Q: What surface does the binder cover on this target, a plasmid replication protein RepL domain-containing protein from Pasteurellaceae?

Target sequence: MKQVHYMAKRAKQKGRKEKGSFVGIPKTIVRSPQFRNLNGNETKVFLHLYSNYTGSNNGYLAISYNKAKDYGLSRQTLSSTLKSLEEKGWIEKSRQGGKGVLSLYAVTIEPINEVLKDGLPVHDLKPTATASHKWKFFQPQK

Starting binder, an 82-residue minibinder: GPLYEYEIYDDLDWDELKEVARKALGGEKIVKMKEIDHDNYYVVLKNGNRYLLEEVEIDEDEDPFRAPLLIVYIYELSEDEQ

This is the structural model for those sequences.
């Protein structure tokens, strides 16, 4: 997405559209020992999940094992990477997949949202007012 | 052609794919399973038999949270195929 002549001056010189949509991770998180302990695959998978976060859908984030190659990963690598991210406290499984549906996840750097479809919750975690930040409690090996 | 062809409607992690393969091949223990590339897997059973699993992913579903259909083809390997 790039700035174009259509209504650009009204929609603005504000910079929101200059880069397209984005998600932001605080520098203090990115510079933490726990974040530095993530390998490249863990970082890629975390960013993929987080890239789908809208501000209101934490707990409704997905990534497909069957489509691992589309993310540049083997199925085995994606499987171990998701387990490692959960162990390190960066994500939580919010719904177990099965019967033709994907597992869902929440990132721990954002509050868990209530997400409804047809008036019914789509995931099994309780909504929260603040992020759990469980990653802070993981003790990287030196 | 393939020895077996399966349609799989669930999203399978690595351990689940290994279990599907084990059951499809008669229940014998798998002693080695290695991804050759993103679509192909080399499988060795305890009895020494060797197989190639080829997966094809079909994602024409408009619901982004349904698991893509996975078709798994299983081929038996002879000693001359590596």
């Amino acid at each position: 997405m790039k700035q174009v002549h259509y209504m650009a001056k009204r929609a603005k010189q504000k910079g929101r559209k200059e880069k397209g949509s984005f998600v932001g991770i605080p520098k203090t998180i990115v510079r933490s020992p726990q974040f530095r302990n993530l390998n490249g695959n863990e970082t890629k998978v975390f960013l993929h999940l987080y890239s789908n976060y809208t501000g209101s859908n934490n707990g409704y984030l997905a990534i497909s094992y069957n489509k691992a190659k589309d993310y540049g990963l083997s199925r085995q690598t994606l499987s171990s990477t998701l387990k490692s991210l959960e162990e390190k406290g960066w994500i939580e499984k919010s719904r177990q997949g099965g019967k033709g549906v994907l597992s869902l996840y929440a990132v721990t750097i954002e509050p868990i949202n209530e997400v409804l479809k047809d008036g019914l919750p789509v995931h099994d975690l309780k909504p929260t007012a603040t992020a759990s930040h469980k990653w802070k409690f993981f003790q990287p090996q030196k | 052609g393939p020895l077996y062809e399966y349609e799989i409607y669930d999203d399978l992690d690595w351990d689940e794919l290994k279990e599907v393969a084990r059951k499809a091949l008669g229940g014998e223990k798998i002693v080695k399973m290695k991804e050759i590339d993103h679509d192909n897997y080399y499988v060795v059973l305890k009895n020494g038999n060797r197989y190639l699993l080829e997966e094809v992913e079909i994602d024409e579903d408009e619901d982004p949270f349904r698991a893509p259909l996975l078709i798994v083809y299983i081929y038996e390997l002879s000693e001359d195929e590596q």

A: It covers loops around target S64, N66 and G100, a hydrophobic patch at Y60, A62 and L104, and helical positions including the positively charged K69, R75 and K83. All structures and binding outcomes here come from computation, not experiment.

Q: What happens with the binder loop substitutions L12D, H38L, D63Q and P68H?

A: The design ranks far worse. L12 and P68 originally hydrogen-bond through their backbones to target N66, and H38 rests against target K69. The variant has no reliable pose, so the cause is unclear.

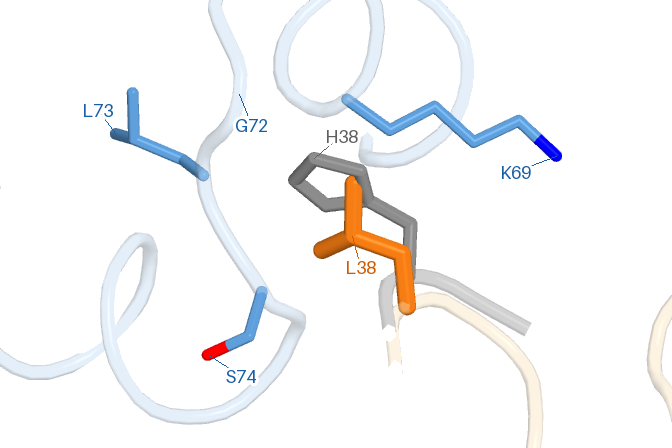
H38L near target K69 and S74, with the old side chain gray, the new one orange and target residues blue. Each close-up shows one of several predicted models, with close polar atoms joined by dashes; a bond that most other predictions lack is treated as absent in the text.

Q: How about D10F, L12Y, D15Y and F65I?

A: Predicted binding is greatly reduced, and no dependable pose emerges. The substitutions remove binder D15's salt bridge to target K83, D10's side-chain hydrogen bonding, and the ring that F65 lays on target Y60, A62 and L104. Any of these could matter.

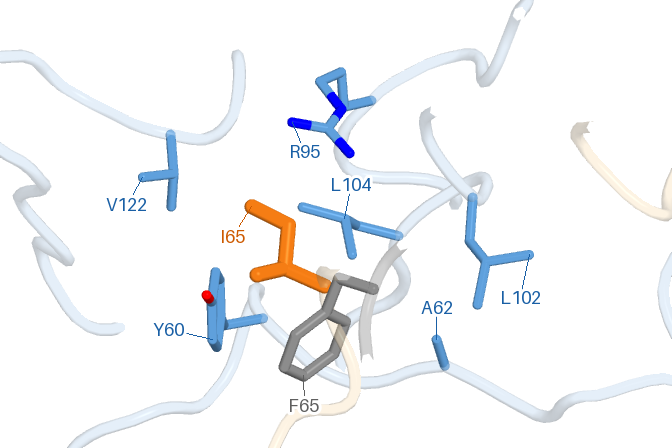
F65I beside target Y60, A62 and L104.

Q: And D13H, D39W, E57Y and F65D?

A: Predicted binding is essentially unchanged, so the start remains the best design so far. The pose shifts, and binder W39 touches target K69 without the former salt bridge. Binder D65 trades much of its hydrophobic packing for salt bridges to target R95 and K117, while Y57 hydrogen-bonds to target R75. Gains may offset losses.

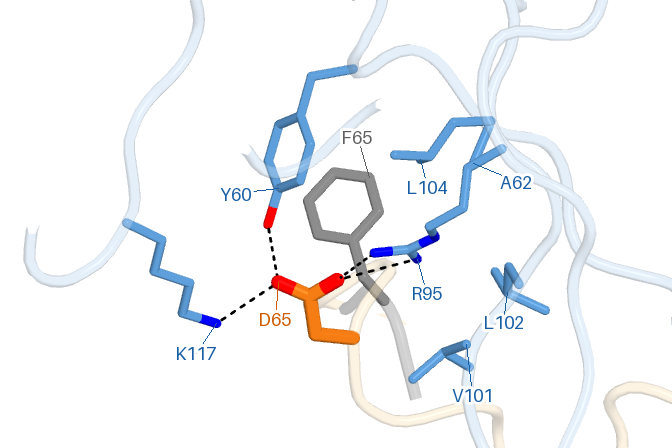
F65D with target Y60, R95 and K117.

Q: What do D11E, L12V and E57S do?

A: The modelled interaction gets much weaker. Binder D11, in a loop, originally hydrogen-bonds to target S64 and the backbone of target Y65 and N66. Glutamate keeps the charge but may reach too far, though there is no trustworthy pose to check.

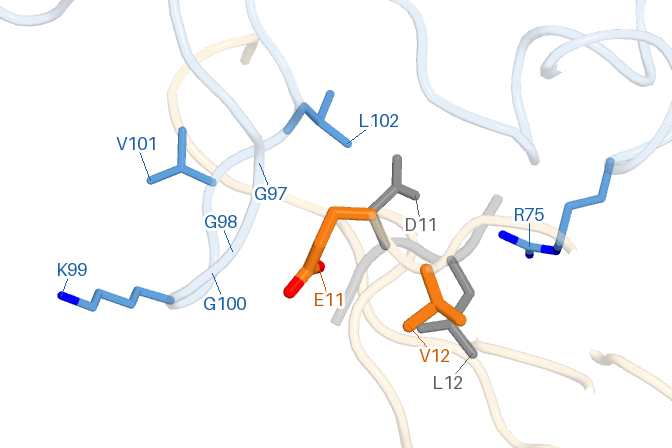
D11E and L12V near target R75 and L102.

Q: What about L12Q, E57Q and F65D?

A: This ranks worse. Binder D65 again pairs with target R95 and K117 in a shifted pose, and Q57 hydrogen-bonds to target N66, but binder residues 10 and 12 lose their backbone bonds to that asparagine. Since F65D also appears in a design that holds level, its companions probably influence the result.

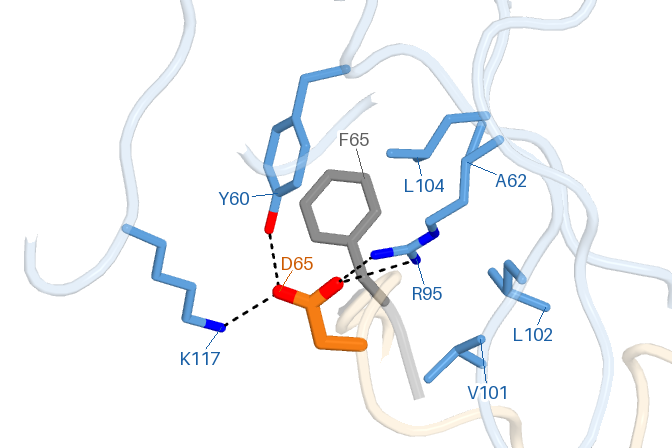
F65D among target Y60, A62, R95 and K117.

Q: How do Y9N, D10A, E57V and F65Y fare?

A: Predicted binding is improved, and all four carry forward into the best design so far. Binder Y65 keeps phenylalanine's packing and adds a hydrogen bond to the backbone of target Y60, as its hydroxyl allows. Binder N9 gains a backbone bond to target G100, while A10 gives up side-chain bonds to that loop. Valine at strand position 57 removes an acid near target D70, possibly easing repulsion. No single substitution can take the credit.

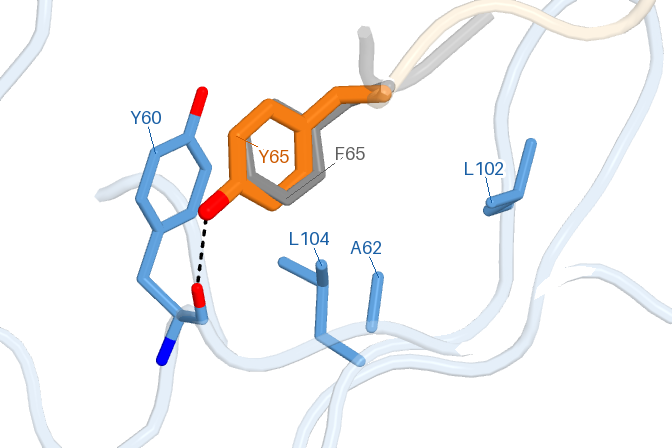
F65Y against target Y60, A62, L102 and L104.

Q: From there, what about N9Q, D11N, D13K and Y65F?

A: The design ranks far worse and has no convincing pose. Binder position 65 loses its hydroxyl, and position 11 keeps its size but loses its charge. A carboxylate may suit the target's backbone NH groups better than an amide does, although the other substitutions cloud that inference.

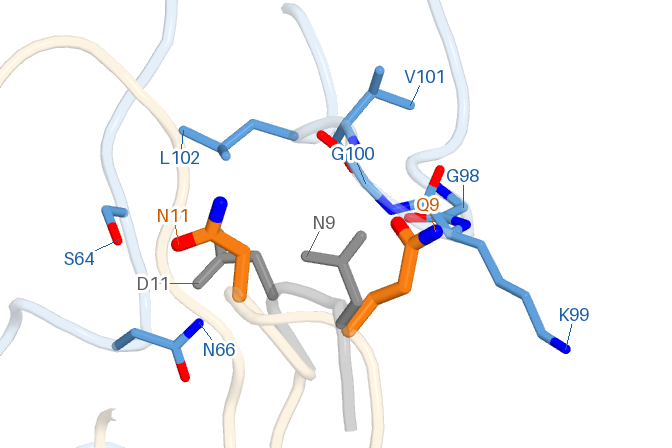
D11N and N9Q near target S64, N66 and G100, with the variant overlaid on the earlier pose.

Q: What comes of D11L, Y41K and E55D?

A: Predicted binding is sharply reduced. Leucine cannot reproduce binder D11's side-chain hydrogen bonds, and in a shifted pose it lies against target Y65, R75, L78 and S79. On the binder's strands, K41 bonds to target Q76 instead of R75, while D55 retains the salt bridge to R75.

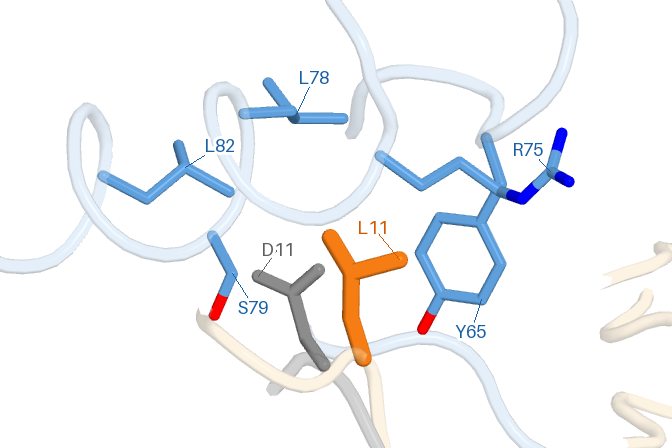
D11L near target Y65, R75 and L78, with the old binder overlaid on the new pose.

Q: And N9Y, V43L, V57E and Y65H?

A: The modelled interaction becomes far weaker. Binder H65 touches target Y60 and L61 but loses the packing on A62 and L104 and the backbone bond to L102. Binder Y9 still bonds to target G100, and E57 gains a salt bridge to target R75, so leaving the hydrophobic patch is a plausible cost.

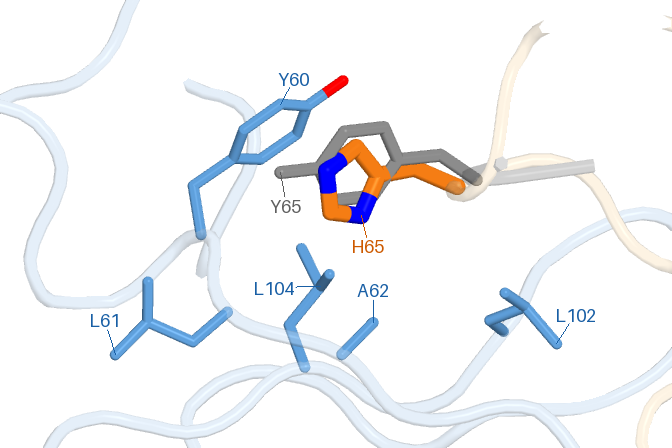
Y65H beside target Y60, L61 and L104.

Q: What is the result of D11E, L12R and E55Q?

A: It ranks much worse, with no settled pose. Besides lengthening binder D11, it neutralizes E55, the salt-bridge partner of target R75, and adds a positive charge where L12's backbone bonds to that arginine. Both changes could disfavor this basic surface.

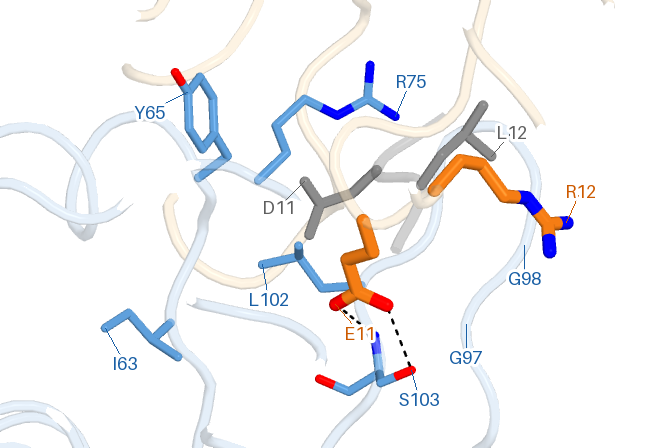
D11E and L12R near target Y65 and R75.

Q: How does D11F with E35T and H38T compare?

A: Predicted binding is reduced by a wide margin, and the pose moves. Binder F11 contacts target S64 and L102 without aspartate's hydrogen bonds. Binder T35 loses the bond to target R75's backbone, and T38 only grazes target K69. Packing alone seems a poor replacement for these polar contacts.

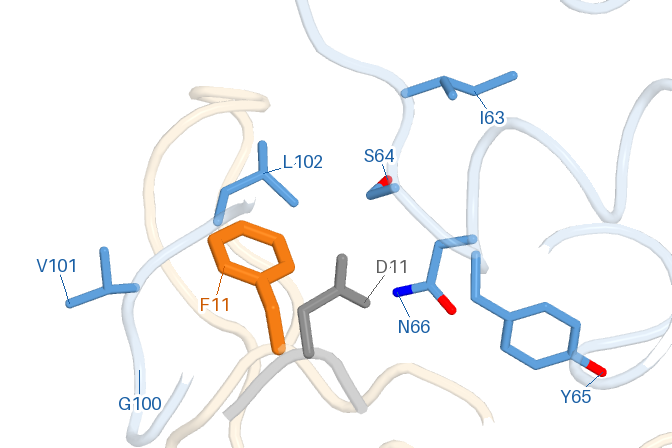
D11F among target S64, Y65, N66 and L102.

Q: What about N9W, A10D and R66L?

A: The modelled interaction gets weaker. Binder D10 regains its bonds to the backbone of target K99 and G100, and W9 keeps the backbone bond to G100. Binder L66, however, only brushes target G100 and V101, where arginine packed and bonded to G100. That looser fit may contribute.

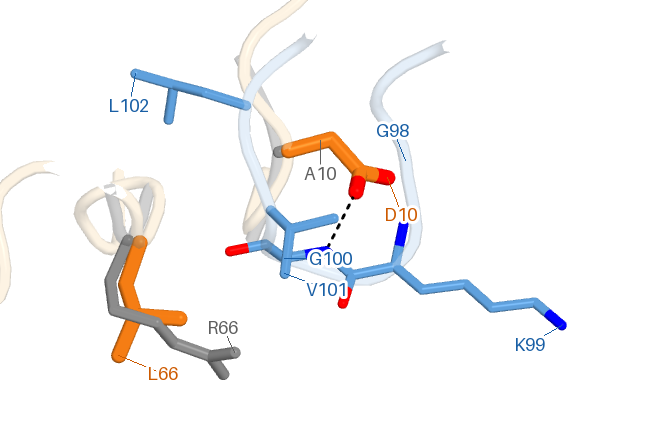
A10D and R66L along target K99, G100 and V101.

Q: And A24V, P64E and P68Q?

A: That design ranks far worse. Binder Q68 loses proline's packing on target N66, and although E64 makes a backbone bond to target G100, the pose shifts and binder D11 loses its bond to target S64. The prolines may help hold the loop's shape. Helix position 24 has no lasting target contact either way.

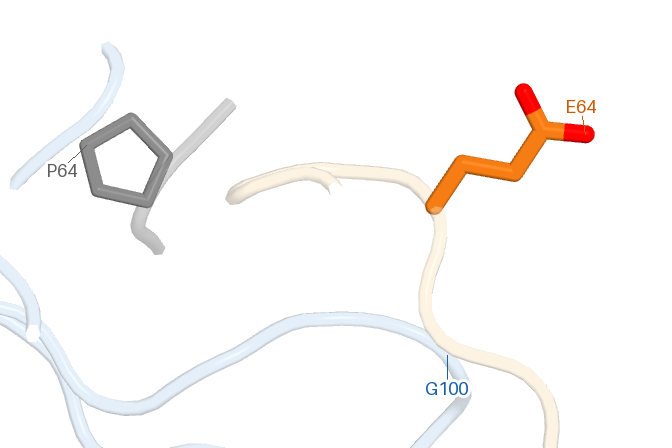
P64E near target G100, with the old binder overlaid on the new pose.

Q: What follows from E54R, R66M and I71T?

A: The modelled interaction gets stronger, making this the best design so far, with all three kept. Binder M66 packs on target V101, a suitable neighbor for its flexible nonpolar chain, but loses arginine's bond to target G100. Strand positions 54 and 71 make no steady target contact, so the contacts do not explain the gain.

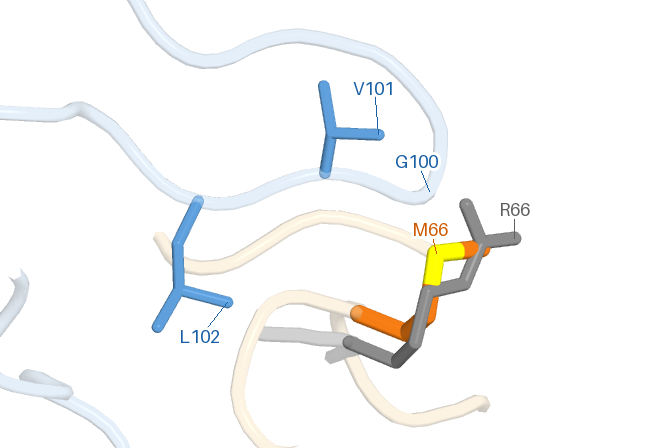
R66M beside target G100, V101 and L102.

Q: How do D11E, W14N and A67V do on that background?

A: Predicted binding is heavily reduced, leaving no credible pose. Binder D11 is lengthened again, and the helix loses the W14 ring that lies on target R75 and Q76. Branched valine might also crowd the spot where binder A67 bonds backbone to backbone with target G100.

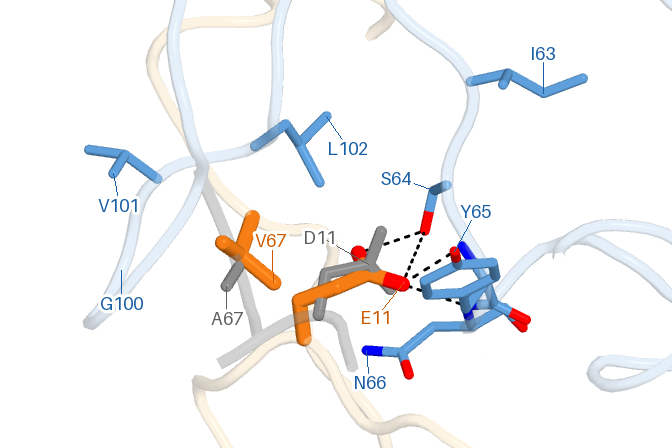
D11E and A67V near target S64, N66 and G100.

Q: What about Y41G, D63E and L70I?

A: The design ranks far worse, and its pose is uncertain. Binder Y41 and L70 previously touch the target only lightly, while D63 forms a salt bridge with target K117. Glycine often destabilizes strands, so the damage could lie in the binder's own fold.

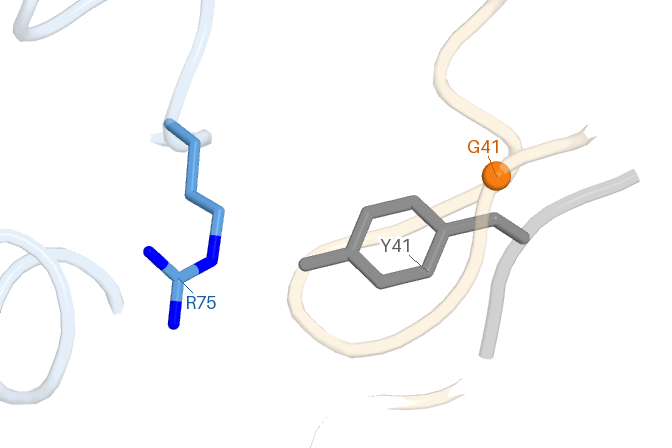
Y41G near target R75.

Q: And H38K, D63Y and P64W?

A: The modelled interaction is much weaker. Binder K38 gains a salt bridge to target D70, but Y63 loses the one to target K117, and bulky W64 makes only glancing contact. Binder M66 also leaves target V101, suggesting a disturbed loop.

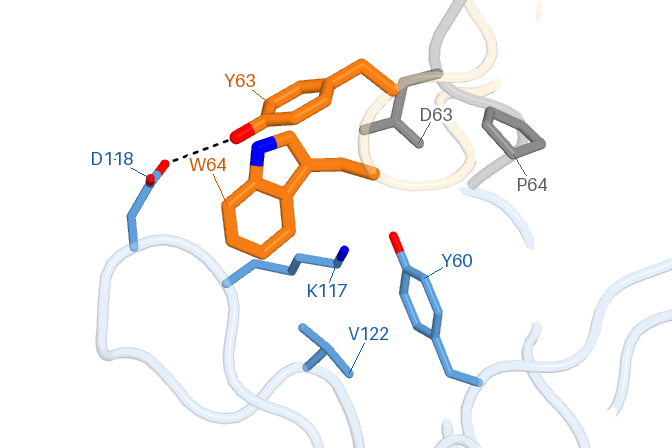
P64W and D63Y near target Y60 and K117, with the old binder overlaid on the new pose.

Q: What happens with L3V, Y6K and D59Q?

A: Predicted binding is improved, and these carry forward as the best design so far. All three lie on binder strands, without steady target contact before or after, so the contacts offer no explanation.

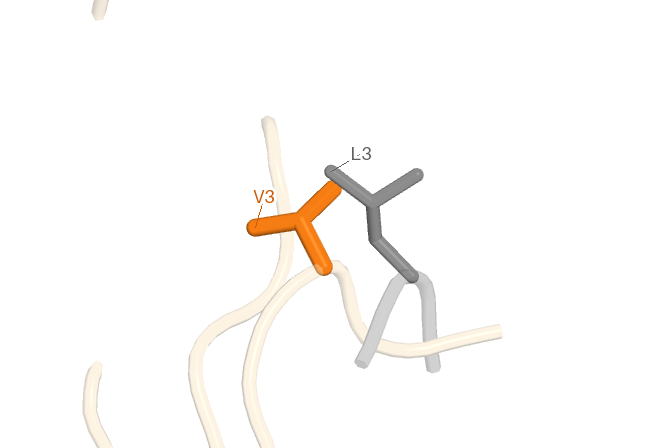
L3V, with no target residue close enough to draw.

Q: How about N9Q, H38P, V57E and L70I?

A: This ranks far worse. Binder Q9 touches target G100 but loses the backbone bond, while P38 still rests on target K69. Binder E57 and I70 only skim target N66. The lost bond or the restored acid might contribute, but neither is isolated.

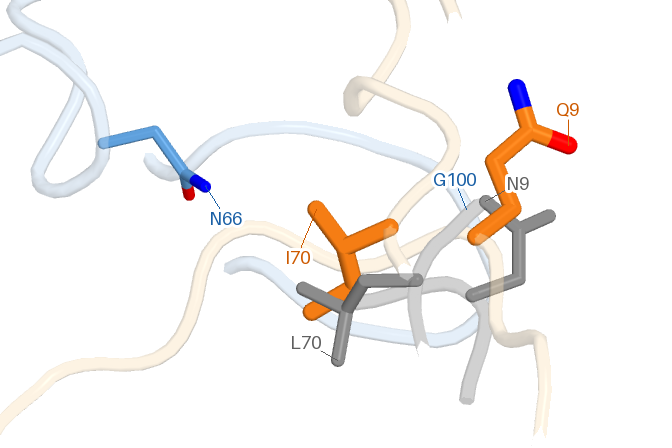
N9Q and L70I near target G100 and N66.

Q: Which design is best overall?

A: It is the one combining L3V, Y6K, Y9N, D10A, E54R, E57V, D59Q, F65Y, R66M and I71T. It ranks far better than the start, with a confidently predicted interface.

Final binder: GPVYEKEINADLDWDELKEVARKALGGEKIVKMKEIDHDNYYVVLKNGNRYLLREVVIQEDEDPYMAPLLTVYIYELSEDEQ

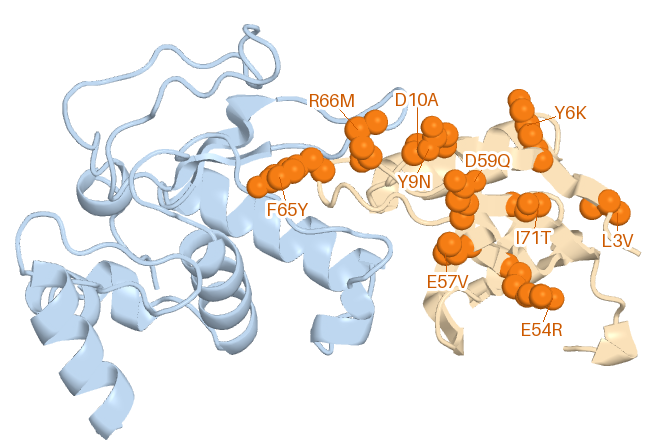
The final complex, with the target pale blue, the binder pale orange and side chains that differ from the start as orange spheres.

Q: What does this target want from a binder?

A: The predictions favor a short acid, aspartate, at binder position 11, hydrogen-bonding to target S64 and the backbone of Y65 and N66. Every design replacing it ranks far worse, though always with other substitutions present. At binder position 65 they favor tyrosine, covering target Y60, A62 and L104 while bonding to Y60's backbone.

The favored design also pairs the backbones of binder N9 and A67 with target G100, sets methionine 66 against target V101, and lays tryptophan 14 over target R75 and Q76. Acids meet the basic surface: binder D39 and E55 pair with target R75, D15 with target K83, and D63 with target K117.

The predictions argue against longer or uncharged residues at binder position 11, and against replacing L12 or the loop prolines 64 and 68. Designs restoring glutamate at binder position 57 also fare poorly. Because substitutions always come in groups, these are inferred preferences, and extra contacts alone do not guarantee stronger predicted binding.